What a rhodanese domain asks of a nanobody: worked questions on one interface

The target is a rhodanese domain-containing protein from the Parcubacteria group.

Target sequence: MQVKQLKAEVGSGKDIMIVDVREHDEYEKGEKMDEATNIPMGQMFIEASQGRLPKDKKIITVCKSGTRCQIVAKELKEKGYDIEFLEGGMDAWKGE
Starting nanobody, numbered straight along the chain: QVQLVESGGGLVQAGGSLRLACIASGRTDGRYDTAWFRQAPGKEREFVAAIRWNGGSTYYGESVKGRFTISRDNAKNTVYLQMNRLKPEDTAVYFCAAFGVGDGADDDDENDFFWGQGTQVTVSS

A model of the two together, with the target as the first chain:
Amino acid sequence: MQVKQLKAEVGSGKDIMIVDVREHDEYEKGEKMDEATNIPMGQMFIEASQGRLPKDKKIITVCKSGTRCQIVAKELKEKGYDIEFLEGGMDAWKGE
Amino acid sequence: QVQLVESGGGLVQAGGSLRLACIASGRTDGRYDTAWFRQAPGKEREFVAAIRWNGGSTYYGESVKGRFTISRDNAKNTVYLQMNRLKPEDTAVYFCAAFGVGDGADDDDENDFFWGQGTQVTVSS
Repeated sequence: MQVKQLKAEVGSGKDIMIVDVREHDEYEKGEKMDEATNIPMGQMFIEASQGRLPKDKKIITVCKSGTRCQIVAKELKEKGYDIEFLEGGMDAWKGE
Repeated sequence: QVQLVESGGGLVQAGGSLRLACIASGRTDGRYDTAWFRQAPGKEREFVAAIRWNGGSTYYGESVKGRFTISRDNAKNTVYLQMNRLKPEDTAVYFCAAFGVGDGADDDDENDFFWGQGTQVTVSS
């Protein structure tokens, strides 16, 4: 999902779950989305395996540059989640 | 670019131990988080463990927590997975993966992602 699309979905009040998969100290120090919940990549995999993530709600993963969040989205999509990643991560988000 | 090679797989009896290594070569001067995944025949790929580039955080899947330990030796560009008290259900191909992190340096490897080819672990009952 590109930045423009995510901004439109957030602005329209769509019921989406935004997850920032950066490590906690990266998240605390860096620019962050107020709408996001921080779940580091490794913990995100654990949450999925324990059935604690919704399958009936769109999930958008965010990270710094798009790499970690892309892999989280790819792996969980194969497990049946409605999940995408923010292309370009927070680097692209703050640049718009 | 980085190449990842797994080693240490093999056949072991239940209750035994193995140590897997994920060895990075090539351009290894970037910062990479590393994870282990596994896939058994006819099953979905499963997260096993992950370690942050600096060793500061570790994560374990519930099925392996308490039995497996992930660690890293940055001088050797190697991440280890120590697997103890192995069970037949641990039988799988184990893959390591490295994820470019980037933290504000002039470093394009923050967009880099690499998989190893996998190593077979077989646990007999």

Every structure and every outcome below is computed; no binding has been measured here.

Take the starting nanobody as the current lead and make Gly55→Ser + Phe99→Asn + Asp103→Phe. Gly55, in CDR2, has no lasting contact with the target. In CDR3, Phe99 packs on the target's Met41 and Ile71, while Asp103 only grazes its Lys64. Does this variant lose affinity for the target? Yes, a large loss is predicted, and the lead stays. The model finds no trustworthy placement for any of the three new side chains. A likely factor is that polar Asn99 cannot replace the greasy contact of Phe99, though the three mutations are not separated.

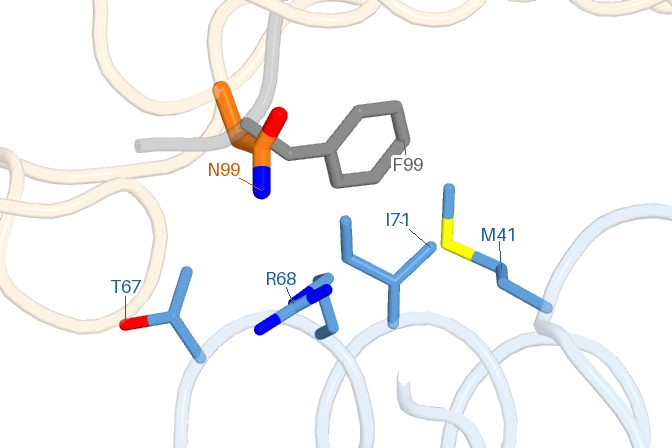
Phe99→Asn, with the old side chain in gray, the new one in orange and the target's Met41, Thr67, Arg68 and Ile71 in blue. Here and below, any dashes link polar atoms that lie close in one sampled model; the text counts only contacts that most of the models share.

Next, Arg52→Gln + Glu110→Ala + Asn111→Asp. In the current lead, Arg52 of CDR2 lies on the target's Glu23 and forms a salt bridge with its Asp25. Glu110 of CDR3 makes a backbone hydrogen bond to the target's Thr67, which Asn111 just reaches. Rank this variant against the lead: which is predicted to bind more strongly? The lead, by a wide margin, so it is kept. The modelled pose shifts: Gln52 now meets the target's Ser65 and Thr67, Ala110 is only near Gln70, and Asp111 is only near Lys74. The binder's Ser57 loses its hydrogen bond to Glu23, and Arg45 its backbone bond to Lys79. Neutral Gln cannot form the salt bridge that Arg52 made, which may be part of the cost.

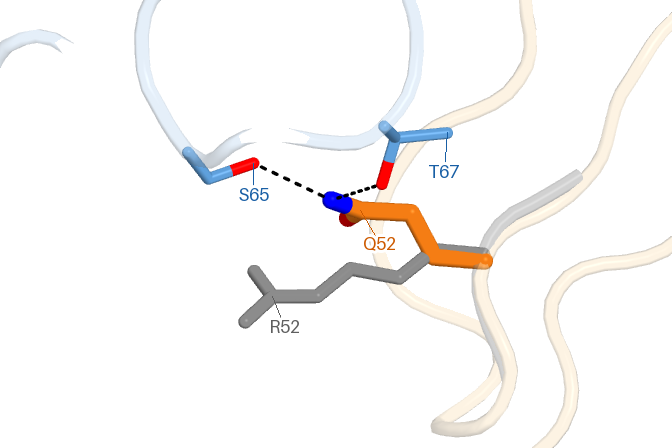
Arg52→Gln, with the old binder laid onto the new pose and the target's Ser65 and Thr67 shown.

Now a single mutation, Gly100→Thr. Gly100 sits in CDR3 and only just reaches the target's Thr67. Is this variant expected to keep, gain or lose binding? It is likely to lose much of it, and the lead is unchanged. Thr100 is still only at the edge of Thr67. Elsewhere the binder's Arg52 picks up a salt bridge with the target's Glu26, and its Asp33 is no longer close to Glu23. None of this accounts for a large loss. One possibility is that the loop needs the backbone freedom that only glycine has.

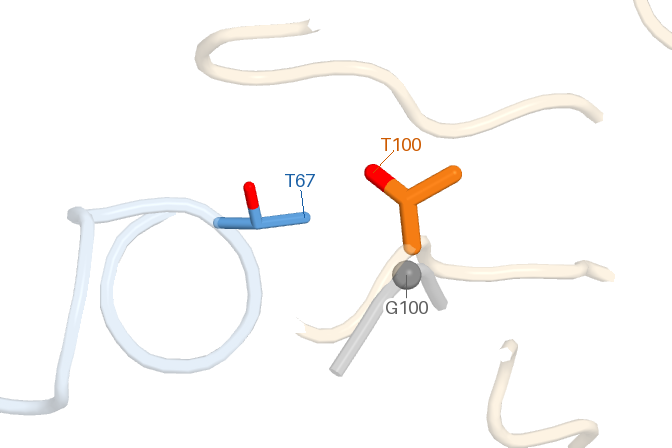
Gly100→Thr in CDR3, beside the target's Thr67.

Two places along the same loop, consider Gly102→Ala. Gly102 comes close to the target's Lys64 without really resting on it. Does the variant lose affinity for the target? Yes, by prediction, though the loss is more moderate, and the lead holds. Curiously, the contacts look richer: Ala102 and the binder's Glu110 both pack on Lys64, and Phe99 adds Arg68. The contacts therefore do not explain the result. Reduced loop flexibility is again a possible reason.

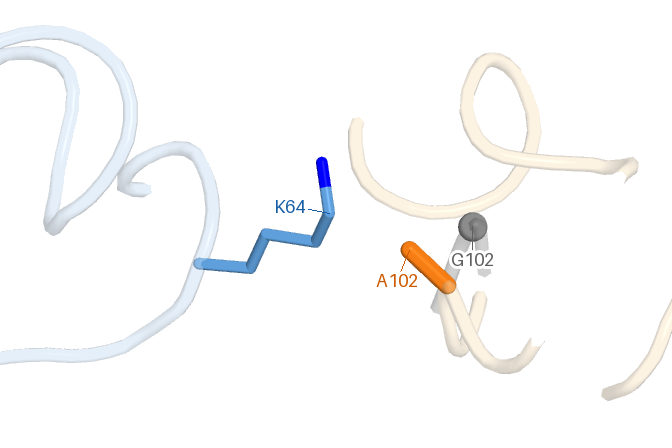
Gly102→Ala in CDR3, beside the target's Lys64.

Turn to CDR2 and Tyr59→Arg. Tyr59 hydrogen-bonds to the target's Glu23 and spreads over Glu23, Pro40, Gly42 and Gln43. Rank the variant against the current lead: which is predicted to bind more strongly? The lead, and by a large margin; Tyr59 stays. Arg59 does form a salt bridge with Glu23 and still touches Pro40 and Gly42, but its contact with Gln43 is gone. The new charge pair apparently does not repay the loss of the broad aromatic ring.

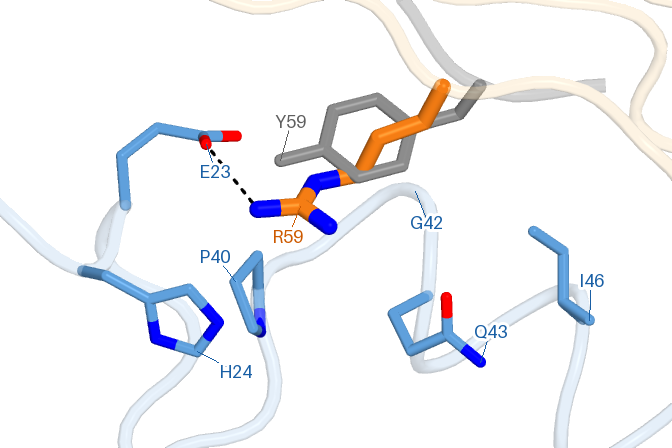
Tyr59→Arg, among the target's Glu23, His24, Pro40, Gly42, Gln43 and Ile46.

What of Arg52→Asn + Phe99→Lys + Glu110→Gln? In the lead, Arg52 pairs with the target's Asp25 and lies on Glu23, Phe99 packs on Met41 and Ile71, and Glu110 bonds to Thr67 through its backbone. Is binding expected to be kept, gained or lost? A large loss is likely, and the lead is retained. The model gives no reliable position for the new residues, so their contacts cannot be read. Placing a charged Lys where Phe99 met Met41 and Ile71 is a plausible part of the trouble, but the mutations came together.

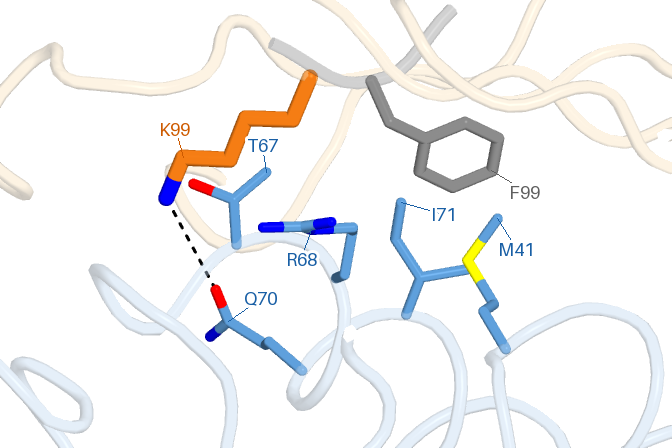
Phe99→Lys, among the target's Met41, Thr67, Arg68, Gln70 and Ile71.

Return to Gly100, the CDR3 residue that just reaches the target's Thr67, and make Gly100→Gln. Does the variant lose affinity for the target? Yes, a clear loss is predicted, and Gly100 remains. Gln100 has no lasting contact with the target, so its longer side chain brings nothing visible in return. The result fits a loop that prefers glycine here, though that remains an inference.

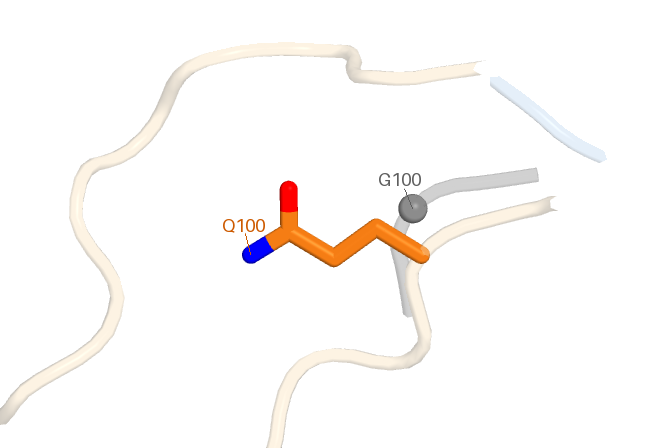
Gly100→Gln in CDR3, where no target residue is close enough to be drawn.

In CDR1, Asp33 sits near the target's Glu23, two negative charges side by side. Consider Asp33→Ala, which removes one of them. Rank the variant against the current lead: which is predicted to bind more strongly? The lead, by a plain margin, so Asp33 stays. Ala33 makes no lasting contact, and the modelled pose shifts. Relieving an apparent repulsion does not help here, and the contacts do not say why.

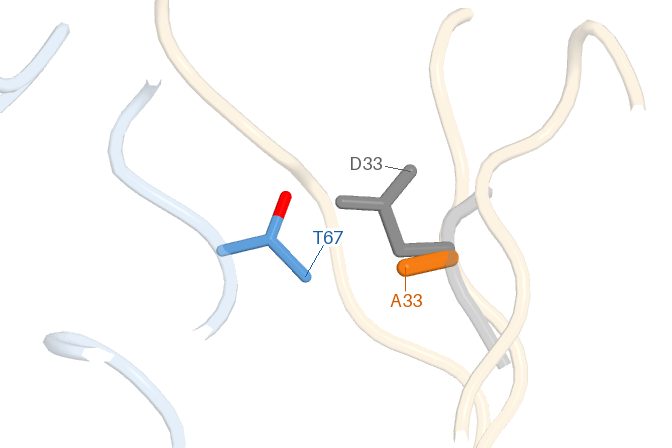
Asp33→Ala, with the old binder laid onto the new pose and the target's Thr67 shown.

Now Ser57→Gly + Asp112→Leu + Phe113→Leu. Ser57 of CDR2 hydrogen-bonds to the target's Glu23. In CDR3, Asp112 skims Thr67 and Phe113 packs on Ile71. Is this variant expected to keep, gain or lose binding? It is likely to lose a great deal, and the lead carries on. The nanobody adopts a different pose. Leu112 packs on the target's Thr67, Arg68 and Ile71, and Leu113 still covers Ile71, but Gly57 contacts nothing lasting. Gly has no side chain to replace the serine's hydrogen bond, which may contribute; the shares of the three mutations are unknown.

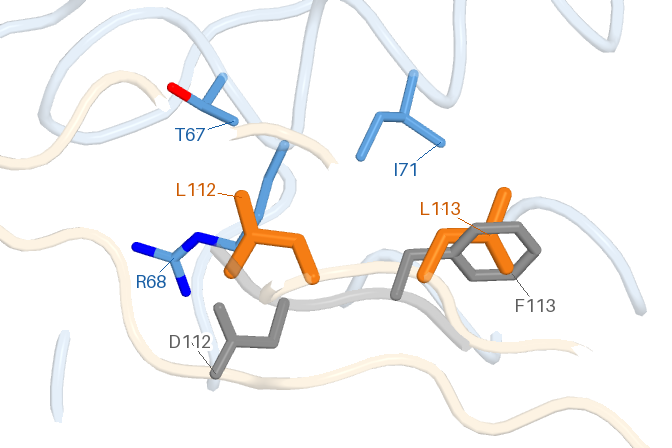
Asp112→Leu and Phe113→Leu, with the old binder laid onto the new pose and the target's Thr67, Arg68 and Ile71 shown.

Back in CDR1, try Asp33→Tyr, replacing the small acid near the target's Glu23 with a large aromatic residue. Does the variant lose affinity for the target? Yes, and the predicted loss is large; Asp33 is kept. No dependable placement emerges for Tyr33. Its bulk may be hard to fit at this spot, but without a clear pose that is only a guess.

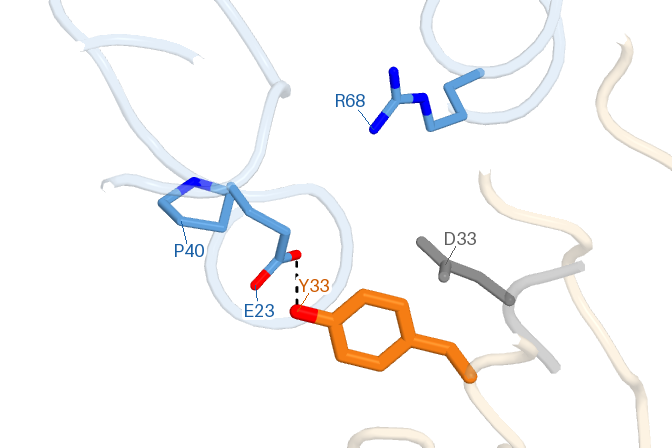
Asp33→Tyr in CDR1, near the target's Glu23, Pro40 and Arg68.

Asn111, late in CDR3, only brushes the target's Thr67. Make the single mutation Asn111→Thr and rank it against the current lead: which is predicted to bind more strongly? The lead, by far, so Asn111 stays. The model is unsure where Thr111 belongs, so there are no new contacts to interpret. So light a contact in the lead does not explain so large an effect.

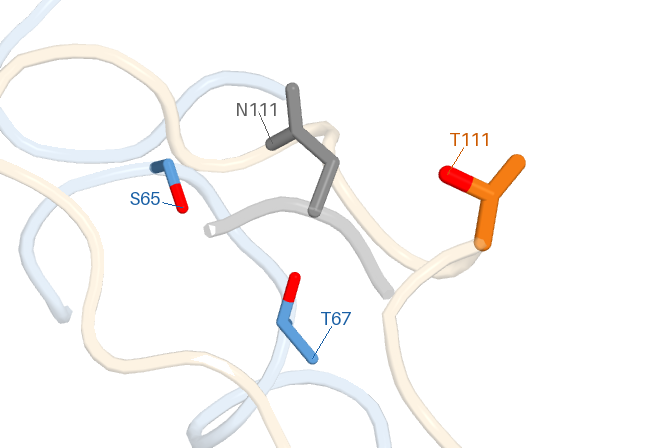
Asn111→Thr, with the variant laid onto the earlier design's pose and the target's Ser65 and Thr67 shown.

Consider three new positive charges at once: Ser57→Arg + Tyr59→Arg + Phe99→Arg. Ser57 and Tyr59 both hydrogen-bond to the target's Glu23, Tyr59 also packs on Pro40, Gly42 and Gln43, and Phe99 covers Met41 and Ile71. Is binding expected to be kept, gained or lost? A large loss is likely, and the lead is unchanged. None of the three arginines is placed with confidence. Nearby acids might seem to invite positive charge, but two aromatic side chains are given up for it, which probably costs more.

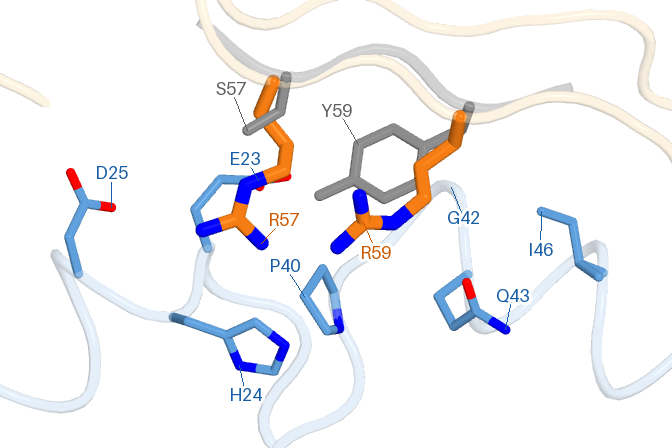
Tyr59→Arg and Ser57→Arg, among the target's Glu23, His24, Asp25, Pro40, Gly42, Gln43 and Ile46.

One more change to the acid beside the target's Glu23: Asp33→Leu. Does this variant lose affinity for the target? Yes, a large loss is predicted, and Asp33 remains. Leu33 has no trustworthy position in the model. As with Ala, taking away the negative charge brings no benefit, so a greasy side chain of this size seems no better suited to this mostly polar corner.

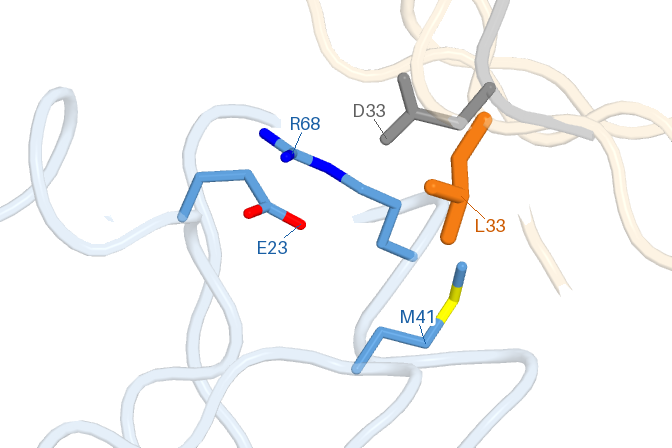
Asp33→Leu, with the variant laid onto the earlier design's pose and the target's Glu23, Met41 and Arg68 shown.

Next, Arg52→Ile + Gly100→Gln + Gly102→Asp. Arg52 pairs with the target's Asp25 and lies on Glu23, while Gly100 and Gly102 only skim Thr67 and Lys64. Rank the variant against the current lead: which is predicted to bind more strongly? The lead, clearly, and it stays. Ile52 still packs on Glu23 but, having no charge, cannot pair with Asp25. Gln100 and Asp102 make only marginal contacts, and the binder's Ser57 loses its hydrogen bond to Glu23. The lost salt bridge is a reasonable suspect, not a proven one.

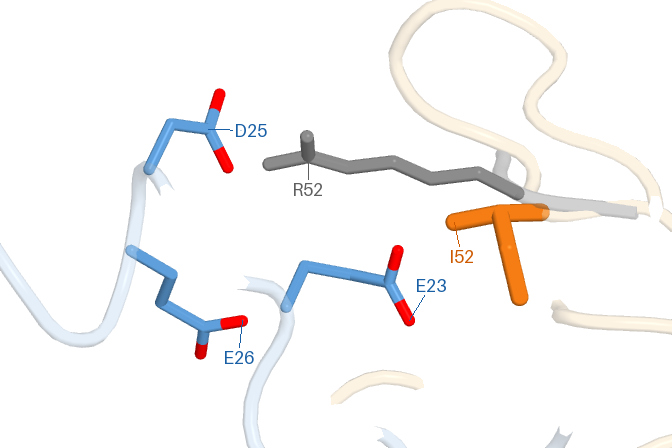
Arg52→Ile in CDR2, near the target's Glu23, Asp25 and Glu26.

Now Asp33→Glu + Glu110→Gln + Phe113→Tyr. Asp33 lies near the target's Glu23, Glu110 makes its backbone hydrogen bond to Thr67, and Phe113 packs on Ile71. Is this variant expected to keep, gain or lose binding? It is likely to gain, by a plain margin, and it becomes the current lead with all three mutations. Glu33 keeps its negative charge near Glu23. Gln110 falls back to slight contact with Ser65 and Thr67, but Tyr113 packs on Thr67 as well as Ile71. That wider aromatic contact may help, though no variant isolates it.

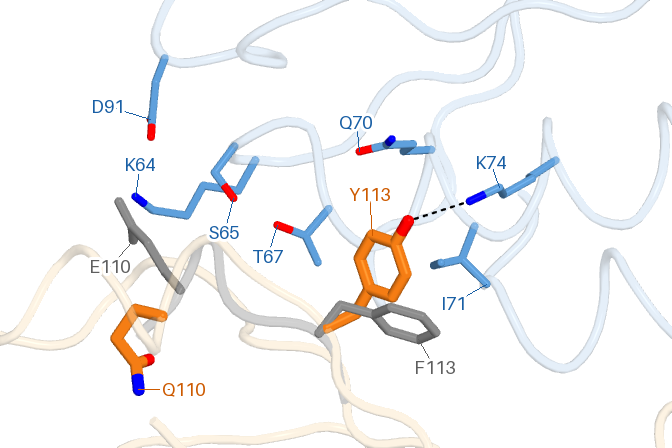
Phe113→Tyr and Glu110→Gln, among the target's Lys64, Ser65, Thr67, Gln70, Ile71, Lys74 and Asp91.

On this new lead, make Phe99→Ile. Phe99 still packs on the target's Met41 and Ile71. Does the variant lose affinity for the target? No, it is predicted to gain affinity, again plainly, and Ile99 is carried forward. Ile99 keeps Met41 and Ile71 and adds Thr67 and Arg68. The binder's Tyr113 also reaches Gln70, and its Trp115 packs on Glu75. A compact greasy side chain appears to suit this patch better than the flat ring.

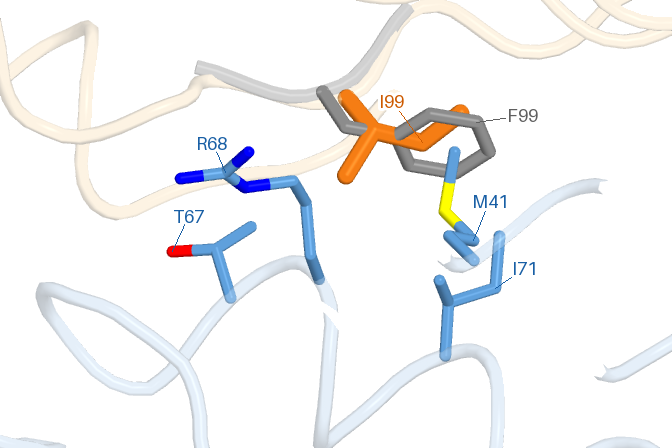
Phe99→Ile in CDR3, among the target's Met41, Thr67, Arg68 and Ile71.

The best design overall is therefore the starting nanobody with Asp33→Glu + Phe99→Ile + Glu110→Gln + Phe113→Tyr, and its predicted improvement over the start is large.

Final sequence: QVQLVESGGGLVQAGGSLRLACIASGRTDGRYETAWFRQAPGKEREFVAAIRWNGGSTYYGESVKGRFTISRDNAKNTVYLQMNRLKPEDTAVYFCAAIGVGDGADDDDQNDYFWGQGTQVTVSS

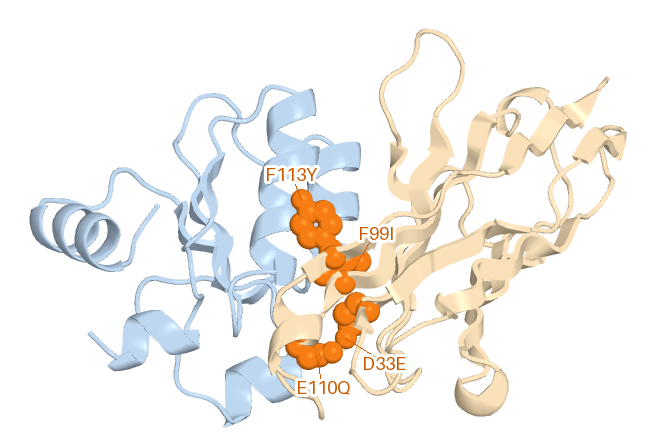
The whole final complex, with the target in pale blue, the nanobody in pale orange and the side chains that differ from the start as orange spheres.

What, then, does this target want from a binder? The predictions favor a greasy CDR3 core. Position 99 should be hydrophobic, with Ile ahead of Phe, to cover the target's Met41 and Ile71; Asn, Lys and Arg there appear only in losing combinations. Position 113 seems to suit an aromatic residue, with Tyr reaching Thr67, Gln70 and Ile71, although its benefit was never isolated.

In CDR2, keep Tyr59, whose ring and hydrogen bond serve better than an arginine's charge. Arg52 is worth keeping for its salt bridge with Asp25, and Ser57 for its hydrogen bond to Glu23, though both were changed only alongside other residues. Position 33 favors a small or medium acid despite the target's nearby Glu23: Ala, Leu and Tyr each lose when tried alone, while Glu belongs to a winning set.

In the framework, the predicted contacts to preserve are Phe37 and Phe47 on the target's Phe45, Glu44 with Lys79, and Arg45 with Glu75. These were never varied, so their importance is inferred from contacts alone.

Avoid filling in Gly100 or Gly102, and leave Asn111 in place; single mutations at all three are predicted to cost binding, even where the contacts do not show why. Above all, do not count on a new charge pair or an extra contact to make up for a lost aromatic surface or a disturbed loop.